# An antibody Fv at the surface of SinR

An asparagine in a loop of the bacterial helix-turn-helix transcriptional regulator SinR lay at the heart of this site, able to both donate and accept hydrogen bonds. Around it, helices presented isoleucines, lysines and a few acidic groups. The binder was an antibody Fv, numbered here sequentially along each chain rather than by an antibody convention. All structures and outcomes were computed, with effects judged by comparing modelled interfaces, and none was measured.

Target sequence: MAKVNVKEYREKKNYTLRQLARISGVAKSTISKVENGRCSPSINTLEKIAIGLNVRITDLFESDYK

Starting Fv: VH: QVQLQQSAAELARPGASVKMSCKASGYTFTYYQLHWVKQRPGQGLEWIGYILMFADYIEYNQNFKDKTTLTADKSSSTAYMQLNSLTSEDSAVYYCARANPRDPFAYWGQGTLVTVSA VL: DIVLTQSPASLAVSLGQRATISCRASESLIFLGINNLNWFQQTPGQPPKLLIYGASKLHSGVPARFSGSGSGTDFSLNIHPMEEDDTAMYFCQQSRKLPYTFGGGTKLEIK

A model of the two together, with the target as the first chain:
């Protein structure tokens, strides 16, 4: 199953959950659940987060099927 | 394709302010960071900050926080930078640049020359 | 802030020969296996142009005679064979962390 790397990239930028929520337009609670593995984000949610972090969508997860 | 058209050169006196523009075309303006960069003659390049209008976010380099004001008009796909309290140290070419993912300075405008003289 | 130190400040290279420009970072630019170091070319009166991203990846439309190497803190830009159109300033730039910073530049000329 795909592993999500959102926390690692957020921390690279020194963004708090609140800051990334402001940048990406994704709710803080949603980012927290994604980071903790408590929900599977849609591709559109990952795209918004990728826009906020200025990374590729494919940076935000690991899978043998990339 | 992606184009960034910057406003004309500015000649200003010390203590004045100038506001320059960067008109974006060929992409969805709100989806990409638009950065500003300063280049003084014989000096390196300095990052000023960016806008990301996806959620109306602005980031400043702390060294430019008090010197610059970054704004944008989403309806015209235009970013603006205002320089305040001009000194000779502000004489430079100022560029806007659009990011690609991972690459913050992928596409550049042609630059706006600001000359501050007494 | 991450300081990028380029050397040499100026370099003259004969047509057809190899030009090598160095960039040293004050701290590692690696994150999750990616080197966050880019190279730019700037000719007089023009904006910078992206050549290399991720230390070694050639940007679209850039001739194959340009190449980047290095990892961590030590990076190089190579131009081989040197052509007349390569006379320009060259800058390294890091995107590892804010504020983004640039090297001081290297002026490259035909000998």
């Amino acid at each position: 199953m795909a592993k999500v790397n959102v926390k690692e990239y957020r921390e690279k930028k020194n963004y708090t959950l609140r800051q990334l929520a402001r940048i990406s337009g994704v709710a803080k609670s949603t980012i927290s659940k994604v980071e903790n593995g408590r929900c599977s984000p849609s591709i559109n949610t990952l795209e918004k987060i990728a826009i906020g972090l200025n990374v590729r969508i494919t940076d935000l997860f690991e899978s043998d099927y990339k | 394709q992606v184009q960034l058209q910057q406003s004309a050169a500015e000649l200003a006196r010390p203590g004045a302010s100038v506001k320059m523009s960067c008109k974006a075309s060929g992409y969805t303006f709100t989806y990409y960071q638009l950065h500003w960069v300063k280049q003084r003659p014989g000096q390196g390049l300095e990052w000023i900050g960016y806008i990301l209008m996806f959620a109306d976010y602005i980031e400043y380099n702390q060294n430019f926080k008090d010197k610059t004001t970054l704004t944008a008009d989403k309806s015209s796909s235009t970013a603006y930078m205002q320089l305040n309290s001009l000194t000779s140290e502000d004489s430079a070419v100022y560029y806007c640049a659009r990011a690609n993912p991972r690459d913050p300075f992928a596409y550049w405008g042609q630059g706006t020359l600001v000359t501050v003289s007494a | 802030d991450i300081v990028l130190t380029q050397s040499p400040a100026s370099l003259a290279v004969s047509l057809g020969q190899r030009a090598t420009i160095s960039c040293r970072a004050s701290e590692s630019l690696i994150f999750l296996g990616i080197n966050n170091l880019n190279w730019f070319q700037q000719t007089p009166g023009q904006p910078p142009k992206l050549l290399i991203y991720g230390a070694s990846k050639l940007h679209s439309g850039v001739p194959a005679r340009f190449s980047g190497s290095g990892s961590g803190t030590d990076f190089s830009l190579n131009i081989h064979p040197m052509e007349e159109d390569d006379t320009a300033m060259y800058f390294c730039q890091q995107s590892r962390k804010l504020p983004y910073t640039f090297g001081g530049g290297t002026k490259l000329e035909i000998k």

At the outset, heavy CDR-H3 met the target's N54, V55, R56 and D59, while CDR-H2 covered its I23 and I51. The light chain faced the helix bearing target E8, Y9, K12 and K13. Each trial was made on, and compared with, the best design so far, called the template.

## 1. Heavy F54->W, light L32->I and light Y100->L

Heavy F54 in CDR-H2 rested against target S24, K48 and I51. Light L32 in CDR-L1 touched target Y9, and light Y100 in CDR-L3 hydrogen-bonded to target K13. Replacing all three gave a far poorer predicted binder, and the template stayed. The variant could not be placed reliably on SinR. A larger ring, a new branch point or the missing hydroxyl might each have been responsible.

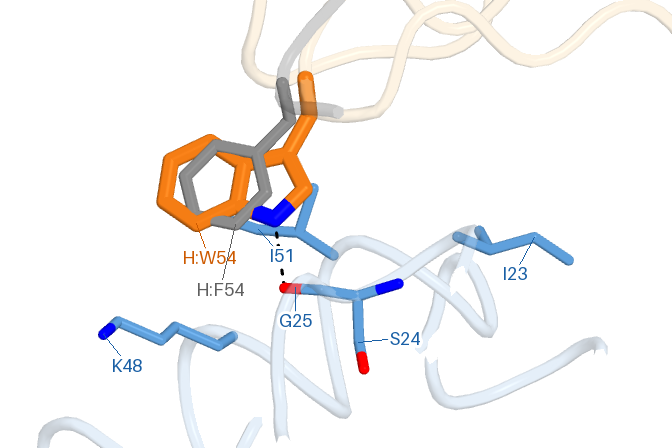
Heavy F54->W near target I23, S24, K48 and I51, with the old side chain gray, the new one orange and target residues blue. The close-ups each come from a single predicted structure, whose polar contacts are dashed; the text counts only contacts that most of the models share.

## 2. Light R96->Y

Light R96 in CDR-L3 only grazed target K12. With tyrosine there, the predicted effect was positive, and the variant became the template. Y96 lay against K12 and formed a backbone hydrogen bond to it, although light N36 lost its own bond to that lysine. Removing a positive charge from beside a lysine probably allowed the loop a closer approach.

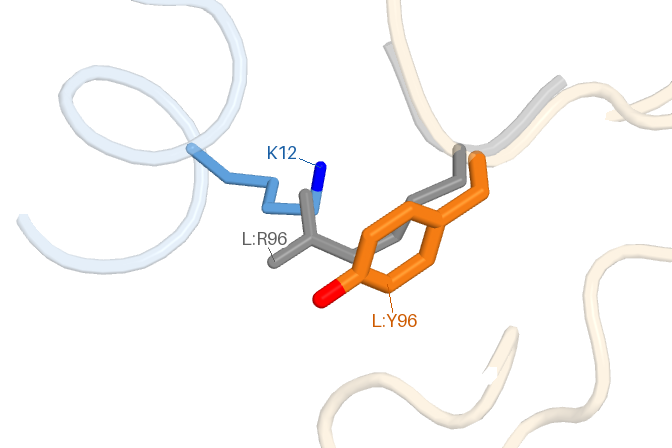
Light R96->Y beside target K12.

## 3. Heavy Y57->H

Heavy Y57 in CDR-H2 leaned on target I23. Histidine left predicted binding essentially unchanged and was not adopted. The smaller ring kept the I23 contact and hydrogen-bonded to target R22, while heavy Y50 lost its bond to target Y15. Along with small shifts in packing, these gains and losses may have cancelled.

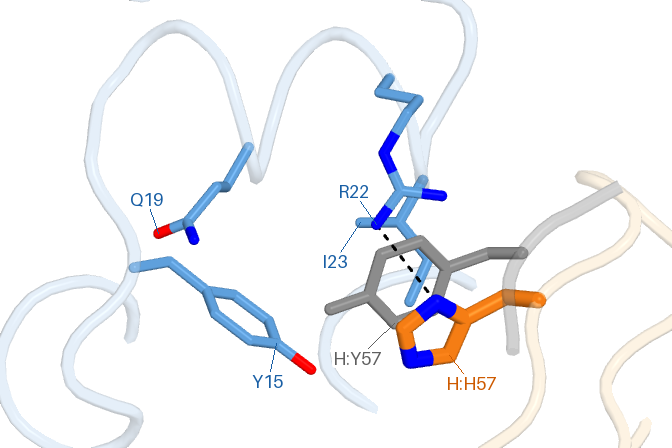
Heavy Y57->H with target Y15, Q19, R22 and I23.

## 4. Heavy L52->T

Heavy L52 in CDR-H2 made a nonpolar contact with target I51. The predicted effect of threonine was strongly negative, so leucine remained. No dependable model of the complex emerged. Threonine is shorter and carries a hydroxyl, so it probably could not cover the isoleucine as leucine had.

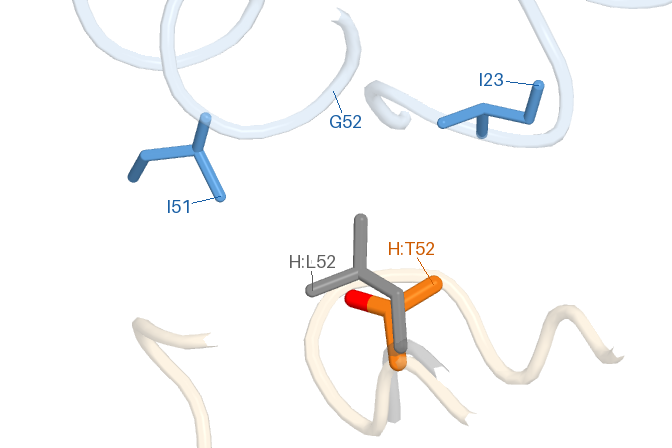
Heavy L52->T near target I23, I51 and G52.

## 5. Heavy Q33->N, A55->W and P101->T

Heavy Q33 in CDR-H1 touched target N54, heavy A55 in CDR-H2 brushed target R22, I23 and G25, and heavy P101 in CDR-H3 sat against target V55 and R56. The triple variant was a much poorer predicted binder and was dropped. Its position on the target was uncertain. It combined a shortened amide, a bulky ring and the loss of proline's rigidity, whose effects could not be separated.

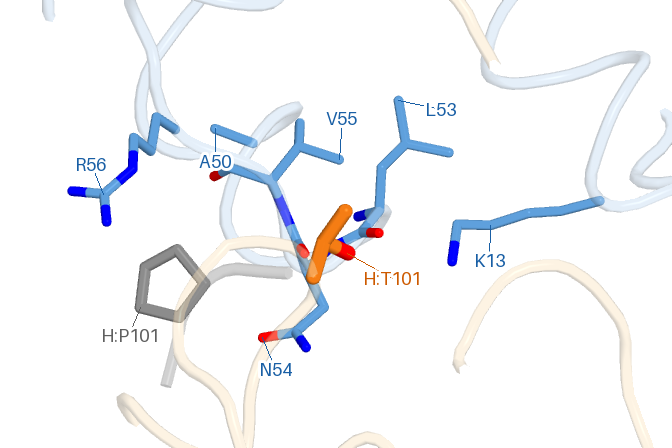
Heavy P101->T, laid onto the earlier design's pose, near target N54, V55 and R56.

## 6. Light H59->Y

Light H59 in CDR-L2 had no lasting contact with SinR. The predicted effect of tyrosine was neutral, and the template was retained. The new ring also failed to engage the target, and the only contact lost was between light L32 and target N5. This position apparently lay outside the interface.

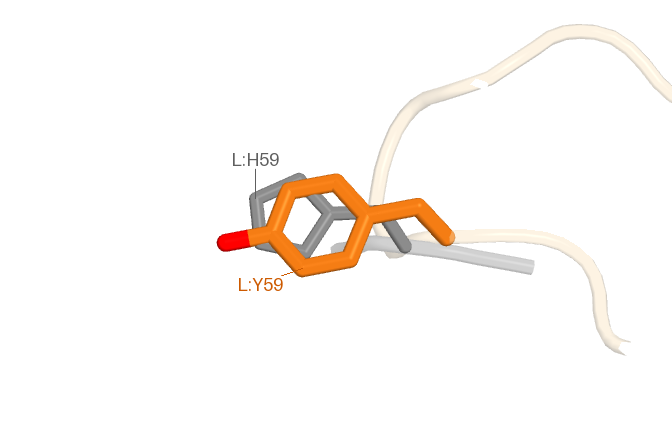
Light H59->Y, with no target residue close enough to be drawn.

## 7. Light L32->V

In the template, light L32 touched target N5 and Y9. The valine variant was neither a better nor a poorer predicted binder and was set aside. V32 kept Y9 but no longer reached N5, while light L98 picked up target Y15. Leucine's extra length seemed to contribute little.

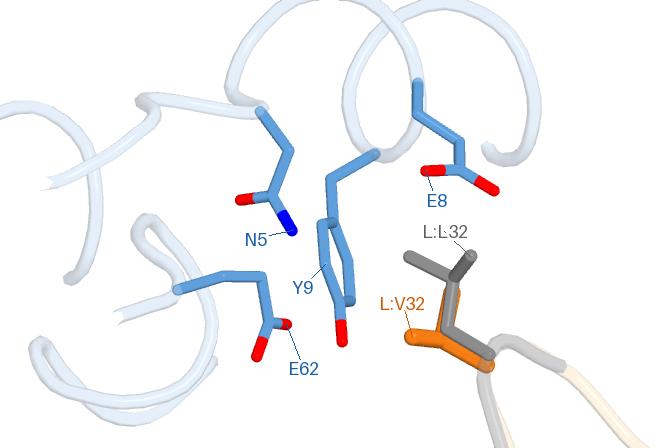
Light L32->V with target N5, E8, Y9 and E62.

## 8. Heavy P101->K

Heavy P101, which lay against target V55 and R56, was now replaced alone. Lysine had a large negative predicted effect and was rejected. Yet K101 kept both contacts and hydrogen-bonded to target N54, and heavy Y31 and A55 gained packing, so the contacts did not explain the result. Proline may have held CDR-H3 in shape, which would also fit trial 5. A positive charge beside target R56 could have added to the cost.

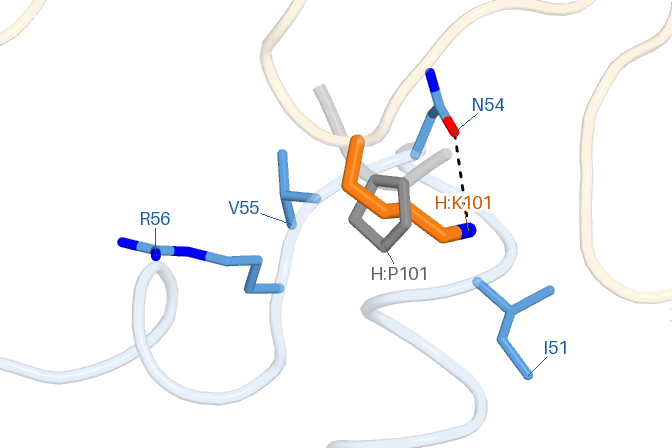
Heavy P101->K with target I51, N54, V55 and R56.

## 9. Heavy E59->F

Heavy E59 in CDR-H2 made only glancing contact with target Y15. Phenylalanine produced a poorer predicted binder, and glutamate stayed. The ring did settle against Y15, and heavy A55 gained contact with target I23, so added packing was no guide to the outcome. Perhaps the lost negative charge had suited this largely basic site.

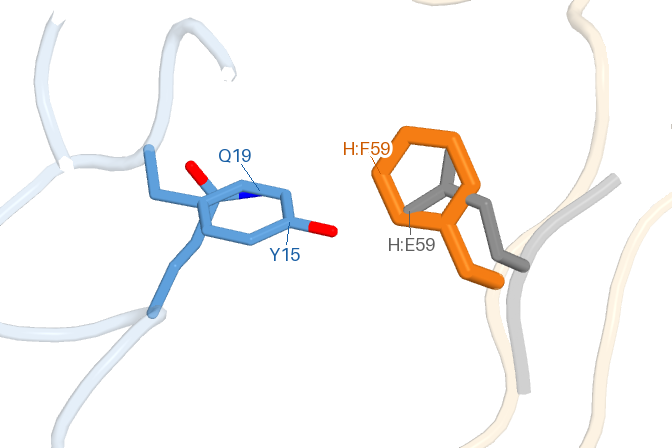
Heavy E59->F near target Y15 and Q19.

## 10. Light L32->K

Light L32, still in contact with target N5 and Y9, was changed to lysine. This variant was a better predicted binder and took over as the template. K32 retained the Y9 contact and formed a salt bridge with target E8, and light L98 met target Y15. Valine had brought the same L98 contact without benefit, so the charge pair was the likelier cause. Lysine could offer its hydrocarbon stem to the ring and its amine to the glutamate.

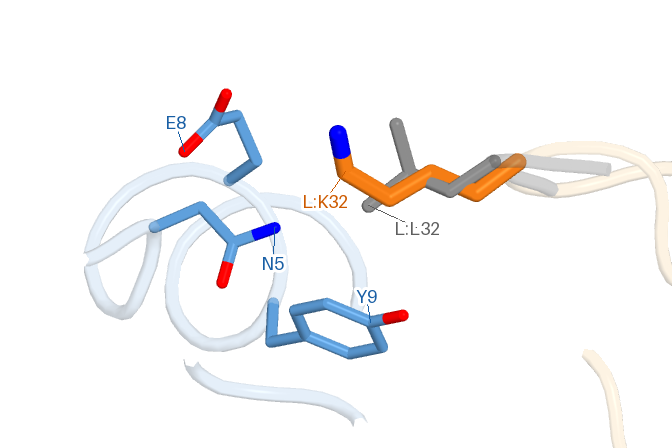
Light L32->K with target N5, E8 and Y9.

## 11. Heavy A55->G

Heavy A55 skimmed the target stretch from R22 to G25. Glycine made no appreciable difference to predicted binding, and alanine was kept. G55 remained loosely near target R22 and I23, while heavy Y57 lost contact with R22 and light L98 with target Y15. The methyl group appeared dispensable.

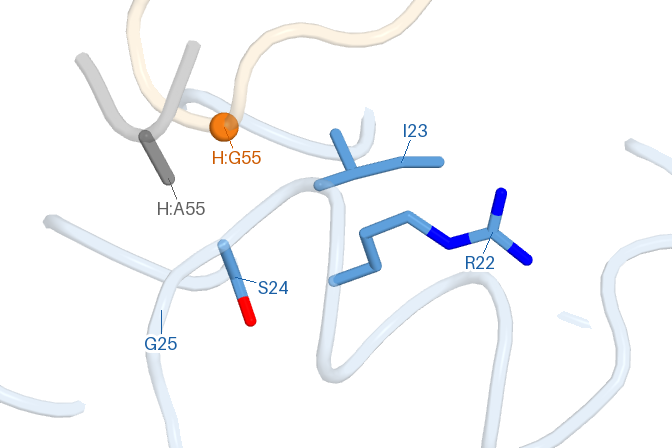
Heavy A55->G beside target R22, I23, S24 and G25.

## 12. Heavy N100->E

Heavy N100 in CDR-H3 hydrogen-bonded through its backbone to target N54. For glutamate the predicted effect was positive, and the replacement was carried forward. The backbone bond persisted, and the new side chain made no direct contact. Nearby, heavy D103 gained a salt bridge to target K13 and a hydrogen bond to N54, while heavy R102 lost its packing against target R56. The benefit was probably indirect, through a slightly rearranged loop or a more favorable overall charge.

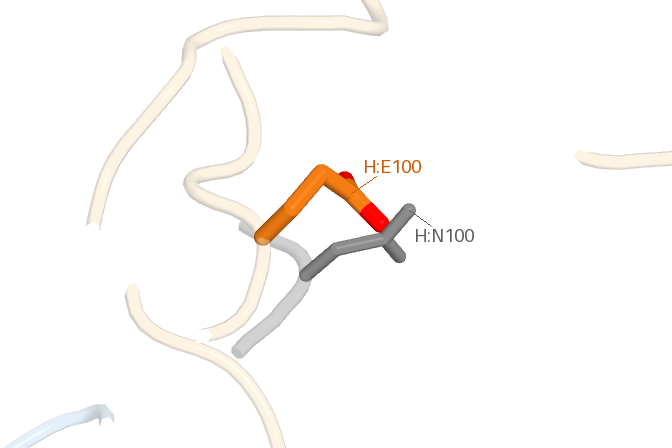
Heavy N100->E, with no target residue near enough to be drawn.

## 13. Heavy A55->G

Heavy A55, still at the fringe of target R22 to G25, was replaced by glycine in the new template. Predicted binding was about the same, and the template stood. Heavy D56 gained a backbone hydrogen bond to target R22 and heavy R102 regained packing with target R56, but heavy Y57 lost R22. Glycine seemed to redistribute contacts without a net gain.

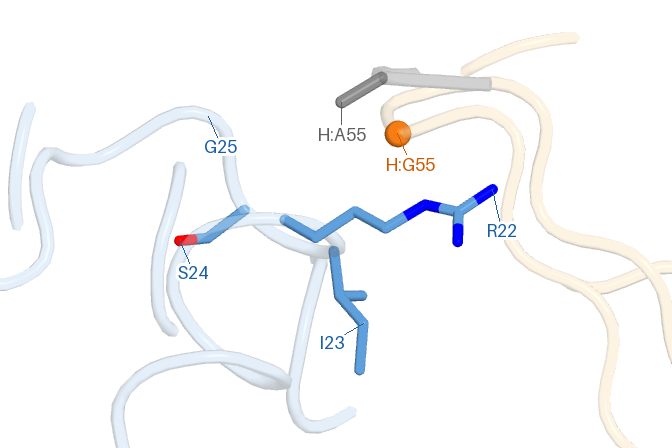
Heavy A55->G with target R22, I23, S24 and G25.

## 14. Heavy A55->G, heavy Y57->H and light N36->Y

Heavy A55 bordered target R22 to G25, and heavy Y57 rested on target R22 and I23. Light N36 in CDR-L1 was by now hydrogen-bonded to target K12 again. Together the replacements yielded a better predicted binder, which became the template.

H57 kept only I23, G55 stayed marginal, and Y36 gave up the hydrogen bond for faint contact with target Y9 and K12. Elsewhere, heavy Y31 met target I51 and heavy R102 lay against target R56. Both heavy replacements had been neutral singly, but light N36->Y was never tested alone, so the gain could have come from it or from the combination.

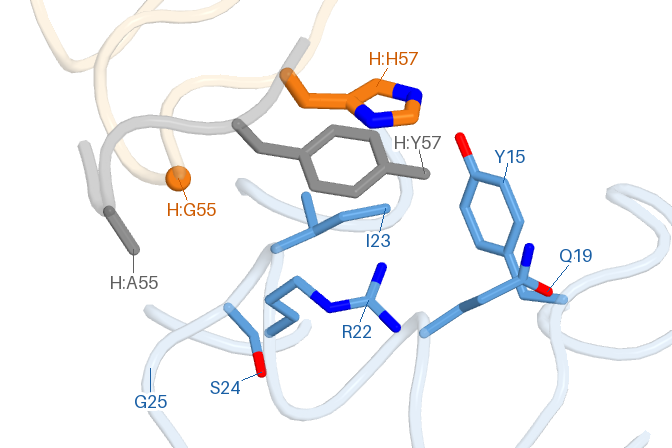
Heavy Y57->H and A55->G near target Y15, R22, I23 and S24.

## 15. Light Y96->N

Light Y96 lay along target K12 and bonded to it through the backbone. Asparagine was an equivalent predicted binder, and tyrosine was retained. N96 preserved the backbone bond and traded ring packing for side-chain hydrogen bonding to K12. Since both neutral residues served, the gain in trial 2 probably owed more to removing arginine than to adding a ring.

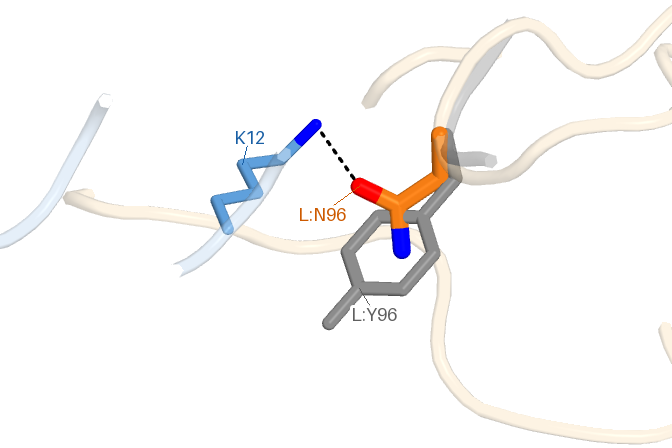
Light Y96->N beside target K12.

## 16. Heavy F54->Y, G55->S and D103->E

Heavy F54 contacted target S24, K48 and I51, and heavy G55 lay just at the edge of target R22 and I23. Heavy D103 paired with target K13 and hydrogen-bonded to target N54. The combined predicted effect was negative, and the template was kept.

Y54 and S55 bonded to the backbone of target S24 and I23, respectively, though Y54 lost K48. E103 had no persistent contact, and the backbone bonds from heavy E100 and R102 to target N54 disappeared, even as heavy Q33 gained a bond to it. Disruption of this CDR-H3 network plausibly outweighed the new bonds, but no single replacement could be blamed.

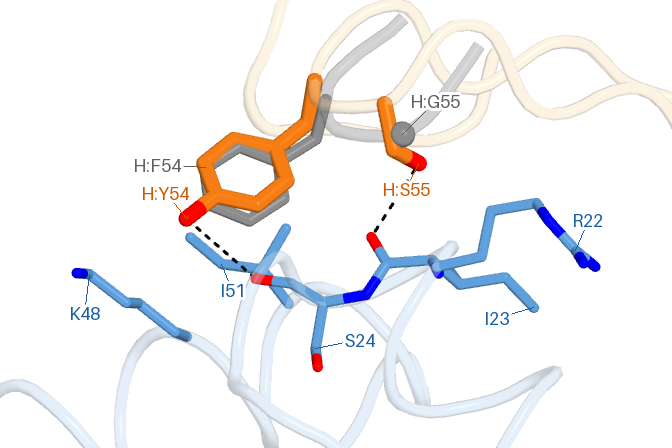
Heavy F54->Y and G55->S with target R22, I23, S24, K48 and I51.

## The resulting design

The best design was the template from trial 14, carrying heavy A55->G, Y57->H and N100->E, and light L32->K, N36->Y and R96->Y. It was a far better predicted binder than the starting Fv, and its interface was modelled with confidence.

Final Fv: VH: QVQLQQSAAELARPGASVKMSCKASGYTFTYYQLHWVKQRPGQGLEWIGYILMFGDHIEYNQNFKDKTTLTADKSSSTAYMQLNSLTSEDSAVYYCARAEPRDPFAYWGQGTLVTVSA VL: DIVLTQSPASLAVSLGQRATISCRASESLIFKGINYLNWFQQTPGQPPKLLIYGASKLHSGVPARFSGSGSGTDFSLNIHPMEEDDTAMYFCQQSYKLPYTFGGGTKLEIK

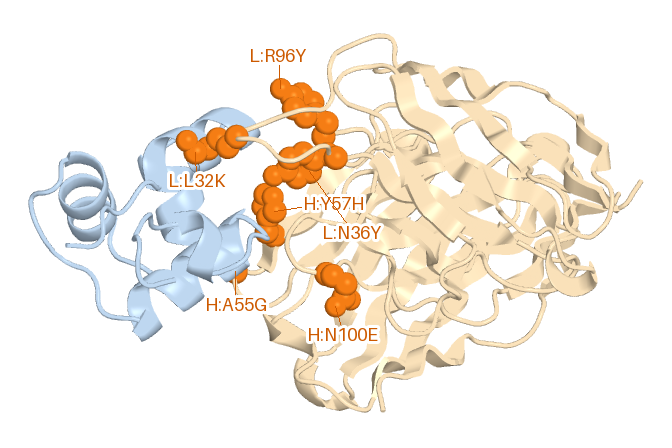
The whole final complex, with SinR pale blue, the Fv pale orange and side chains that differ from the start as orange spheres.

## What SinR asked of a binder

The predictions favored a CDR-H3 whose backbone bonded to target N54. That loop carried glutamate at heavy 100, proline at 101 against target V55 and R56, arginine at 102 paired with target D59, and aspartate at 103 reaching target K13 and N54. Target I51 was best covered by nonpolar side chains, notably heavy L52 and F54, while either tyrosine or histidine at heavy 57 served for target I23.

On the light chain, the models preferred lysine at 32 opposite target E8, and a neutral residue, tyrosine or asparagine, at 96 beside target K12. Light F31 lay across the same helix in both the starting and final designs.

The predictions argued against threonine at heavy 52, lysine at heavy 101, phenylalanine at heavy 59 and arginine at light 96. Extra contacts alone did not ensure a gain, and the improvements more often came from replacements that matched the target's charges while leaving the nonpolar patch and the CDR-H3 backbone bonds intact.